# Side-chain changes in a minibinder against a KTSC domain-containing protein

The target was a KTSC domain-containing protein from Cyanobacteriota.

Target sequence: MQFNKLDLSNILAISHNDDYLAIAIDRGDRLDIIEIPAPKAAYEGLVQLNEIAASDSPELAASIDFYQLPGVQAEIPMLPVHSTMANSIGYDPDRHLLQIEFKNGSVYEYEGVDEETWEDLLSTNSPGGFYNREIKGNYRSRRLD

Starting binder sequence: DEEIKRLFQRLMVEIVKLIKKAKGEKKERLRQQYRNVWALYRIAFQIMKRNGDGEISEEDRQVLESIVEKAEKIVEAAA

Predicted complex (target, then binder):
Amino acid sequence: MQFNKLDLSNILAISHNDDYLAIAIDRGDRLDIIEIPAPKAAYEGLVQLNEIAASDSPELAASIDFYQLPGVQAEIPMLPVHSTMANSIGYDPDRHLLQIEFKNGSVYEYEGVDEETWEDLLSTNSPGGFYNREIKGNYRSRRLD
Amino acid sequence: DEEIKRLFQRLMVEIVKLIKKAKGEKKERLRQQYRNVWALYRIAFQIMKRNGDGEISEEDRQVLESIVEKAEKIVEAAA
Repeated sequence: MQFNKLDLSNILAISHNDDYLAIAIDRGDRLDIIEIPAPKAAYEGLVQLNEIAASDSPELAASIDFYQLPGVQAEIPMLPVHSTMANSIGYDPDRHLLQIEFKNGSVYEYEGVDEETWEDLLSTNSPGGFYNREIKGNYRSRRLD
Repeated sequence: DEEIKRLFQRLMVEIVKLIKKAKGEKKERLRQQYRNVWALYRIAFQIMKRNGDGEISEEDRQVLESIVEKAEKIVEAAA
């Protein structure tokens, strides 16, 4: 029997779908979600490993539901806003995409919105005024719903 | 759960306020912490969406609680 040193303390969650193992890794400053090709048996072995290790780290074992972690996620998470214009707003910092759900239920996506503009929108006391001045008509947009 | 969505809105606004006051390398560290909270919220958002208007299972509730706790610790460390 050969042992290899192993430190998995920064793995928050795993999932398996269609021969891919998804791994949520806590990097300290960020959360990485990595997908690698792997059989279901590898996933099952990691679940067993986690249960064995949980006797030494019960808070982690109690906090993870492997069946409920998302697989493929393309959807931008939306945040509620207090505004007469919109119900919710969301932003994807990797793709520079802004989404706004207006009071009438319509959803629009705006391209090329930088992080600073998003940060200003998220922190403003007047989302409707900000939208009219800085967003409306200044970006390529499309309706999603 | 609307309560969780409003919590994440408050946490992300808090980080953004710190980002806007920061300069240089500290600003980029805070933006990375924002991305970590955003990634946690993306997971929580999908869990909530899968349950729709129905009751959240005990398993999903435990995962959501873990996600919220981690997000709160990230924001505390950023302050």

All structures and binding outcomes were predictions drawn from modelled interfaces, not measurements.

## 1. Q9->I, I19->K and W38->F

In the starting binder, Q9 rested on target L79 and P80, and I19 grazed target E119. Binder W38 lay against target P77, D92 and P93 and hydrogen-bonded to the Y91 backbone. With Q9->I, I19->K and W38->F, predicted binding was reduced, and the starting design was retained.

I9 kept the same neighbours, and K19 formed a salt bridge with target E119 while binder R31 lost its own. F38 touched only the two prolines. Phenylalanine lacks the indole NH, so the missing hydrogen bond may have contributed.

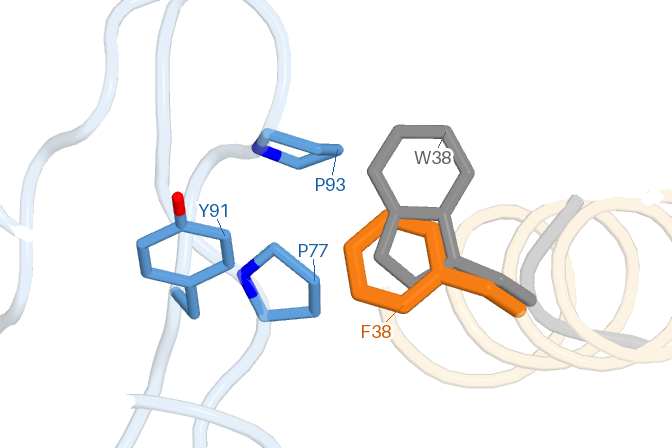
Binder W38->F near target P77, Y91 and P93, with the old side chain gray, the new one orange and target residues blue. Throughout, dashed lines are the polar contacts of just the one model drawn; the description keeps to bonds found in a majority of the models.

## 2. K5->F, R42->V and R50->Y

Binder K5 touched target P80, binder R42 touched target P77, and R50 had no regular partner. The candidate carrying K5->F, R42->V and R50->Y came out far behind the start in the prediction. It could not be placed reliably on the target, so contacts offered no explanation.

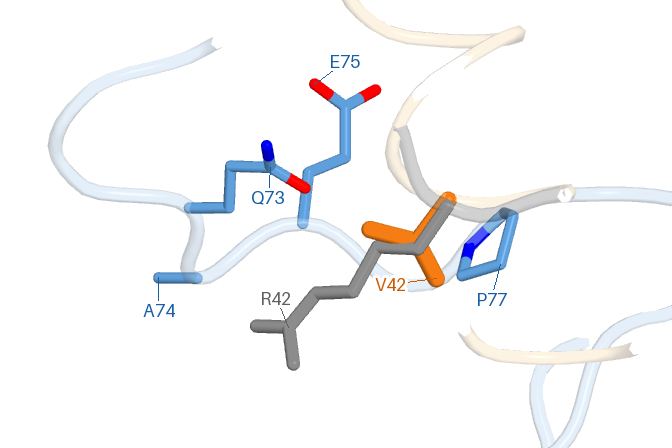
R42->V overlaid on the earlier pose, beside target Q73, A74, E75 and P77.

## 3. Q33->M, R42->E and K49->G

Q33->M altered a binder position without lasting contacts, R42->E the neighbour of target P77, and K49->G the salt-bridge partner of target E75. Predicted affinity fell sharply.

E42 still reached P77, but the E75 bridge vanished, and binder W38 lost its bond to target Y91. Removing two positive charges and adding a negative one probably suited this acidic region poorly, and glycine may have loosened the helix.

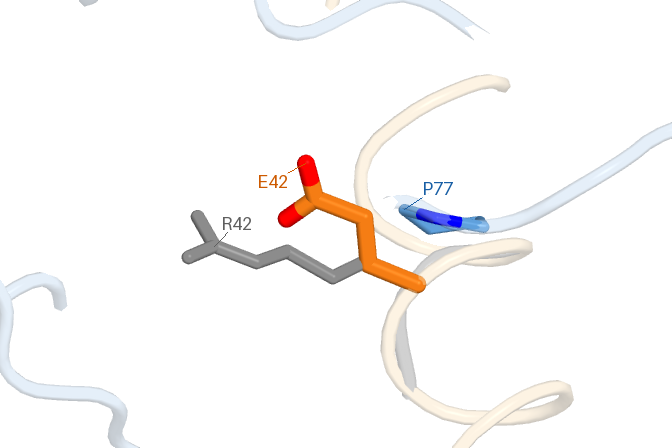
R42->E beside target P77.

## 4. V13->L, N36->E and F45->Y

This candidate combined V13->L, N36->E and F45->Y. Binder V13 had met target L122, N36 had no stable contact, and F45 had covered target E75, P77 and M78. Predicted binding was improved, and the candidate became the best design so far.

L13 reached target S123 as well as L122, while Y45 kept the old ring's partners and E36 stayed clear. The longer leucine may have filled the surface better, although no change was tested alone.

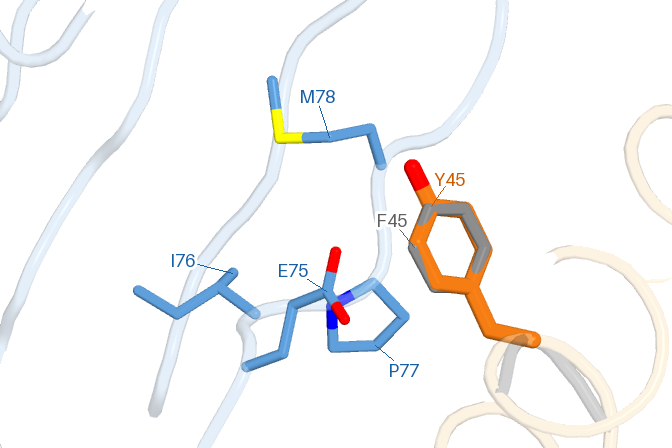
F45->Y against target E75, I76, P77 and M78.

## 5. V16->H, Q32->K and D60->L

V16->H replaced a binder valine lying against target E119 and L122, while Q32->K and D60->L affected residues without steady contacts. The candidate was far inferior by the score to the best design so far. No dependable pose emerged. A larger, polar ring may have fitted the valine's site badly, but this remained conjecture.

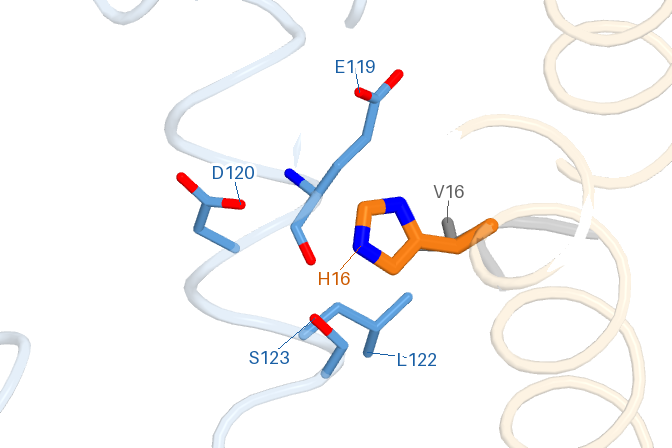
V16->H overlaid on the earlier pose, among target E119, D120, L122 and S123.

## 6. Y34->L, Y45->I and E59->V

Binder Y34 hydrogen-bonded to target W118, binder Y45 covered target E75, P77 and M78, and E59 lay outside the interface. After Y34->L, Y45->I and E59->V, predicted affinity fell steeply.

L34 only brushed target E119, I45 made no lasting contact, and binder M12 and L13 lost target L79 and L122, respectively. The aliphatic replacements had neither tyrosine's reach nor its hydroxyl, a plausible cause at either position.

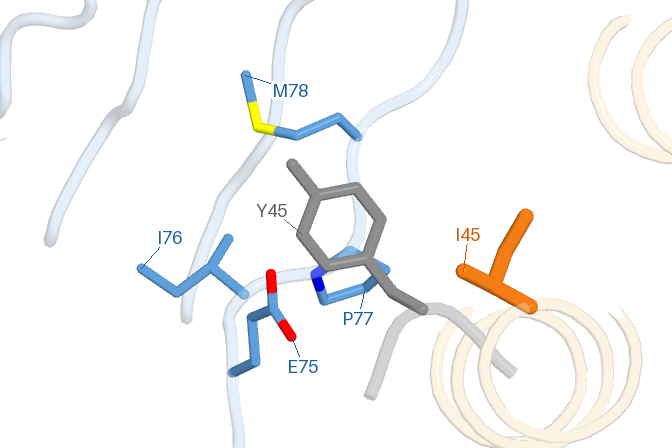
Y45->I beside target E75, I76, P77 and M78.

## 7. K5->P, R6->E and D60->T

Early in the binder's first helix, K5 rested on target P80 and R6 skimmed it, while D60 in the third helix had no partner. With K5->P, R6->E and D60->T, the candidate came out ahead in the prediction, and all three changes were carried forward.

Both P5 and E6 settled against P80. Proline could offer that ring a compact nonpolar surface, and glutamate generally suits the beginning of a helix, but their contributions were not separated.

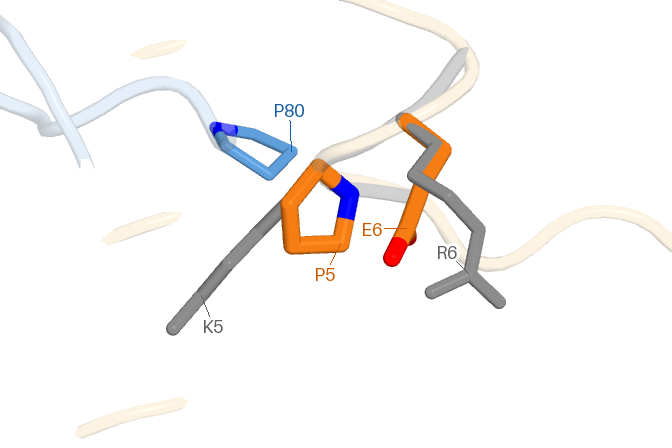
K5->P and R6->E next to target P80.

## 8. M12->L, V16->A and I74->L

M12->L altered a binder contact with target L79, V16->A shortened the side chain facing target E119 and L122, and I74->L lay off the interface. Predicted binding was reduced.

L12 still met L79, but A16 scarcely reached either of the valine's partners. Alanine was perhaps too small to fill this site.

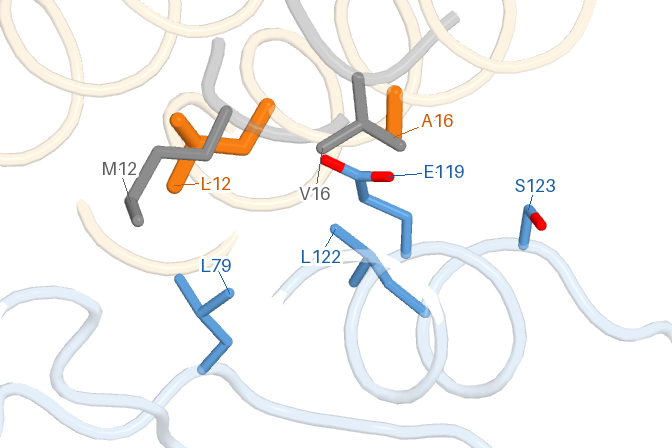
V16->A and M12->L with target L79, E119, L122 and S123.

## 9. V16->A, K17->Q and R42->A

Here V16->A accompanied K17->Q and R42->A. Binder V16 had touched target E119 and L122, K17 nothing consistently, and R42 target F66 and P77. The prediction put this candidate far behind.

A16 and Q17 made only glancing contact with target L122 and S123, respectively, and A42 kept P77 but lost F66. Trimming side chains on both binding helices probably removed too much packing.

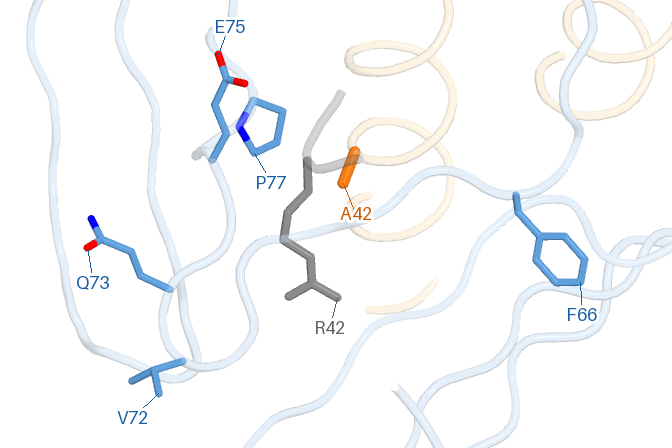
R42->A near target F66, V72, Q73, E75 and P77.

## 10. L13->K, V16->A and N51->V

Binder L13 lay on target L122 and S123, binder V16 on target E119 and L122, and N51 had no regular contact. L13->K, V16->A and N51->V together greatly reduced predicted binding.

K13 left L122 and hydrogen-bonded to target N125 and the T124 backbone. A16 kept both partners this time, but binder R35 lost its hold on target P93 and D94. The new polar contacts apparently did not compensate for what the shifted pose gave up.

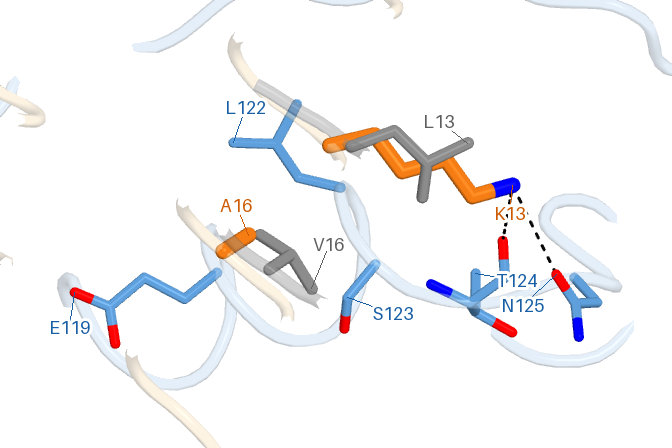
L13->K and V16->A with target E119 and L122 through N125.

## 11. Q9->A, M12->I and R50->A

Q9->A and M12->I changed two binder neighbours of target L79, and R50->A a residue without a steady partner. By the score, the result was markedly inferior.

A9 and I12 both retained L79, and A50 met target M1. Binder W38, however, exchanged target D92 and P93 for L79 and W118. Branched isoleucine may have altered how the helices sat, although the local contacts did not explain the loss.

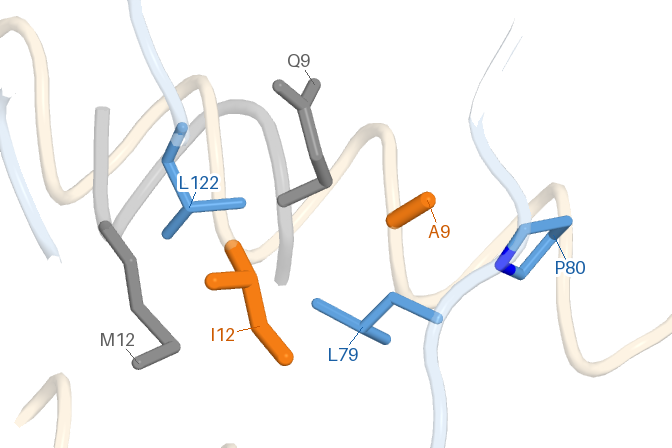
Q9->A and M12->I near target L79, P80 and L122.

## 12. Q9->M, V16->N and K49->L

Before Q9->M, V16->N and K49->L, the binder's glutamine touched target L79, its valine touched target E119 and L122, and its lysine paired with target E75. Predicted affinity fell.

M9 additionally reached L122, and N16 kept its neighbours while bonding to the E119 backbone. L49 hardly reached E75. The lost salt bridge, or the cost of taking a polar amide out of water, may have outweighed those gains.

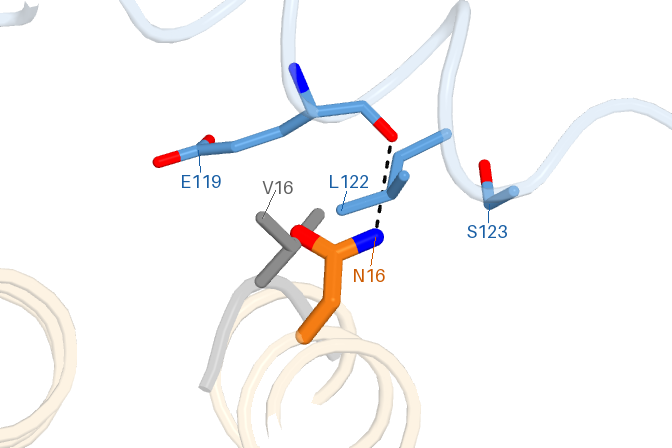
V16->N among target E119, L122 and S123.

## 13. M12->Y, V16->N and W38->L

This candidate joined M12->Y, beside target L79, with V16->N, beside target E119 and L122, and W38->L. The tryptophan had spanned target P77, D92 and P93 and bonded to Y91. The combination came out behind in the prediction.

Y12 kept L79 and N16 again bonded to the E119 backbone, but L38 held only the prolines. Phenylalanine had shown the same deficit, suggesting that the indole's size and hydrogen-bond donor were useful.

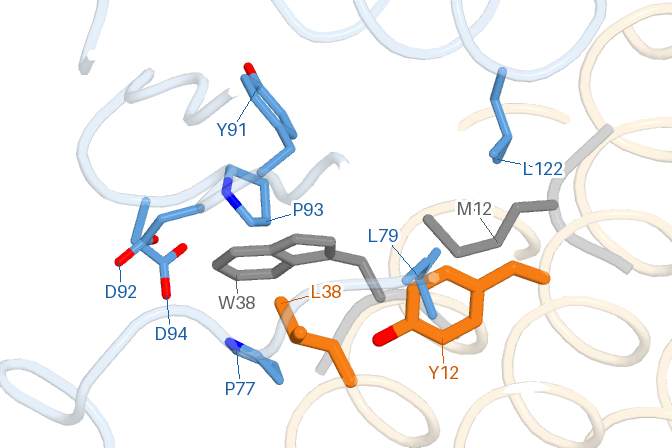
W38->L and M12->Y with target P77, L79, Y91 through D94, and L122.

## 14. Y34->I, R42->F and Y45->M

Binder Y34 bonded to target W118, R42 leaned on target F66 and P77, and Y45 covered target P77 and M78. Predicted binding was strongly reduced by Y34->I, R42->F and Y45->M.

F42 found target A13, E75 and P77, but neither I34 nor M45 held a contact. As in candidate 6, losing both tyrosines was a likely cause, with their shares unresolved.

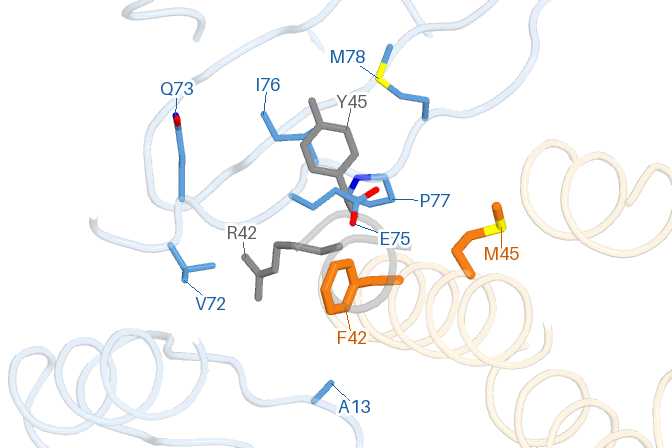
R42->F and Y45->M near target A13, V72, Q73 and E75 through M78.

## 15. P5->I, R35->L and E36->I

P5->I replaced a binder contact with target P80, and E36->I a residue without one. R35->L removed an arginine that bridged to target D94 and E115, lay against P93 and bonded to its backbone. Predicted affinity fell far below that of the best design so far.

The complex was too uncertain to interpret. Leucine could not have supplied the arginine's polar interactions, which may account for the result.

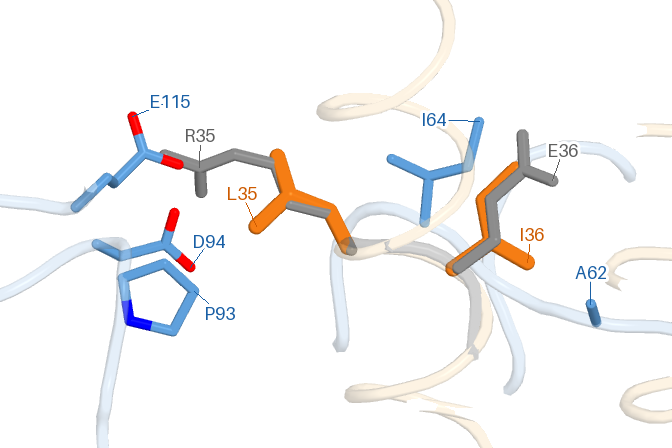
R35->L and E36->I overlaid on the earlier pose, with target A62, I64, P93, D94 and E115.

## 16. I43->M, V63->L and S66->G

Binder I43 touched target L31 and F66, whereas V63 and S66 in the binder's third helix had no stable partners. With I43->M, V63->L and S66->G, predicted binding was essentially unchanged, and the changes were not kept. M43 made no lasting contact, suggesting that the isoleucine's packing contributed little.

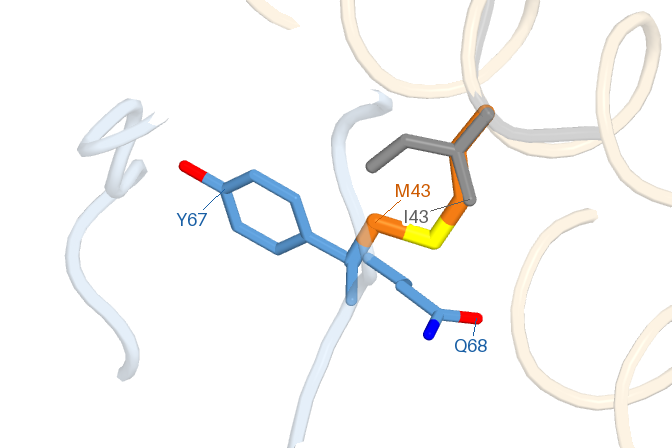
I43->M near target Y67 and Q68.

## 17. F8->Y, L40->W and Y45->V

Binder F8 grazed target L79, L40 met target A62, and Y45 lay over target P77 and M78. The candidate with F8->Y, L40->W and Y45->V was much inferior by the score.

Y8 gained packing against P77 and L79, but W40 and V45 were disengaged, and binder Y41 lost its bond to the target M78 backbone. Valine, like isoleucine and methionine, seemed unable to replace the ring at position 45, though the bulky W40 may also have mattered.

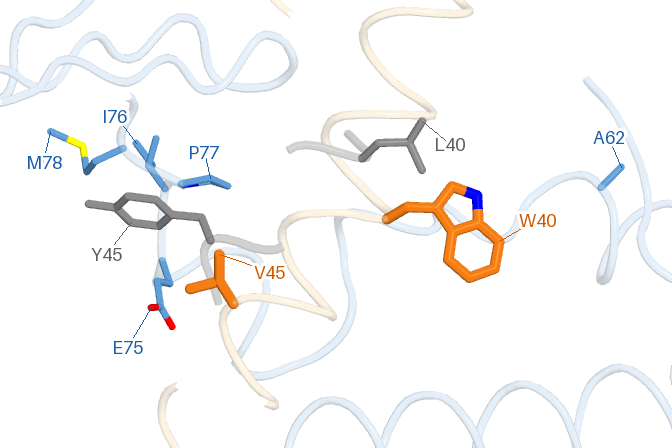
Y45->V and L40->W with target A62 and E75 through M78.

## 18. Q9->A, L13->K and I67->L

Q9->A shortened a binder neighbour of target L79, L13->K replaced the leucine on target L122 and S123, and I67->L lay off the interface. The candidate was about level in the prediction and was not adopted.

A9 kept L79, and K13 stayed on L122, presumably through its methylene groups. Binder R35 lost its polar links to target P93 and D94, so their loss alone was unlikely to explain earlier declines. The result also suggested that the large drops in candidates 10 and 11 depended on the accompanying changes.

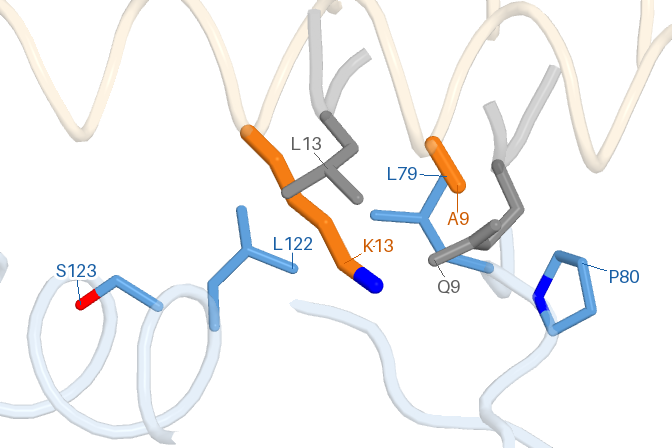
Q9->A and L13->K with target L79, P80, L122 and S123.

## The final design and what the target favored

Candidate 7 was the best overall and far superior to the start by the score, with a confidently modelled interface. It carried V13->L, N36->E and F45->Y, followed by K5->P, R6->E and D60->T.

Final binder sequence: DEEIPELFQRLMLEIVKLIKKAKGEKKERLRQQYREVWALYRIAYQIMKRNGDGEISEETRQVLESIVEKAEKIVEAAA

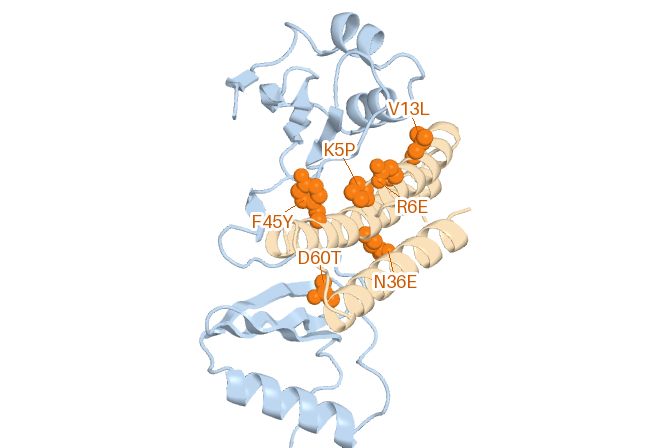
The final complex, with the target pale blue, the binder pale orange and side chains that differ from the start as orange spheres.

Because changes came in groups, preferences at single positions remained inferences. The predictions favored an aromatic face on the binder's second helix: Y34 bonding to target W118, W38 spanning target P77 and P93 and bonding to Y91, and Y41 and Y45 covering target P77 and M78. Long, positive side chains surrounded it. Binder K20, R31 and K49 paired with target D120, E119 and E75, respectively, binder R35 paired with target D94 and E115, and binder R42 lay along target F66 and P77.

On the first helix, the predictions favored P5 and E6 at target P80, M12 at target L79, and medium-sized nonpolar residues, L13 and V16, around target L122. Binder positions 9, 13 and 43 tolerated some variation. The predictions disfavored candidates that shrank W38, put aliphatic residues at 34 or 45, replaced V16 with a smaller or polar residue, or removed the basic side chains at 35, 42 or 49.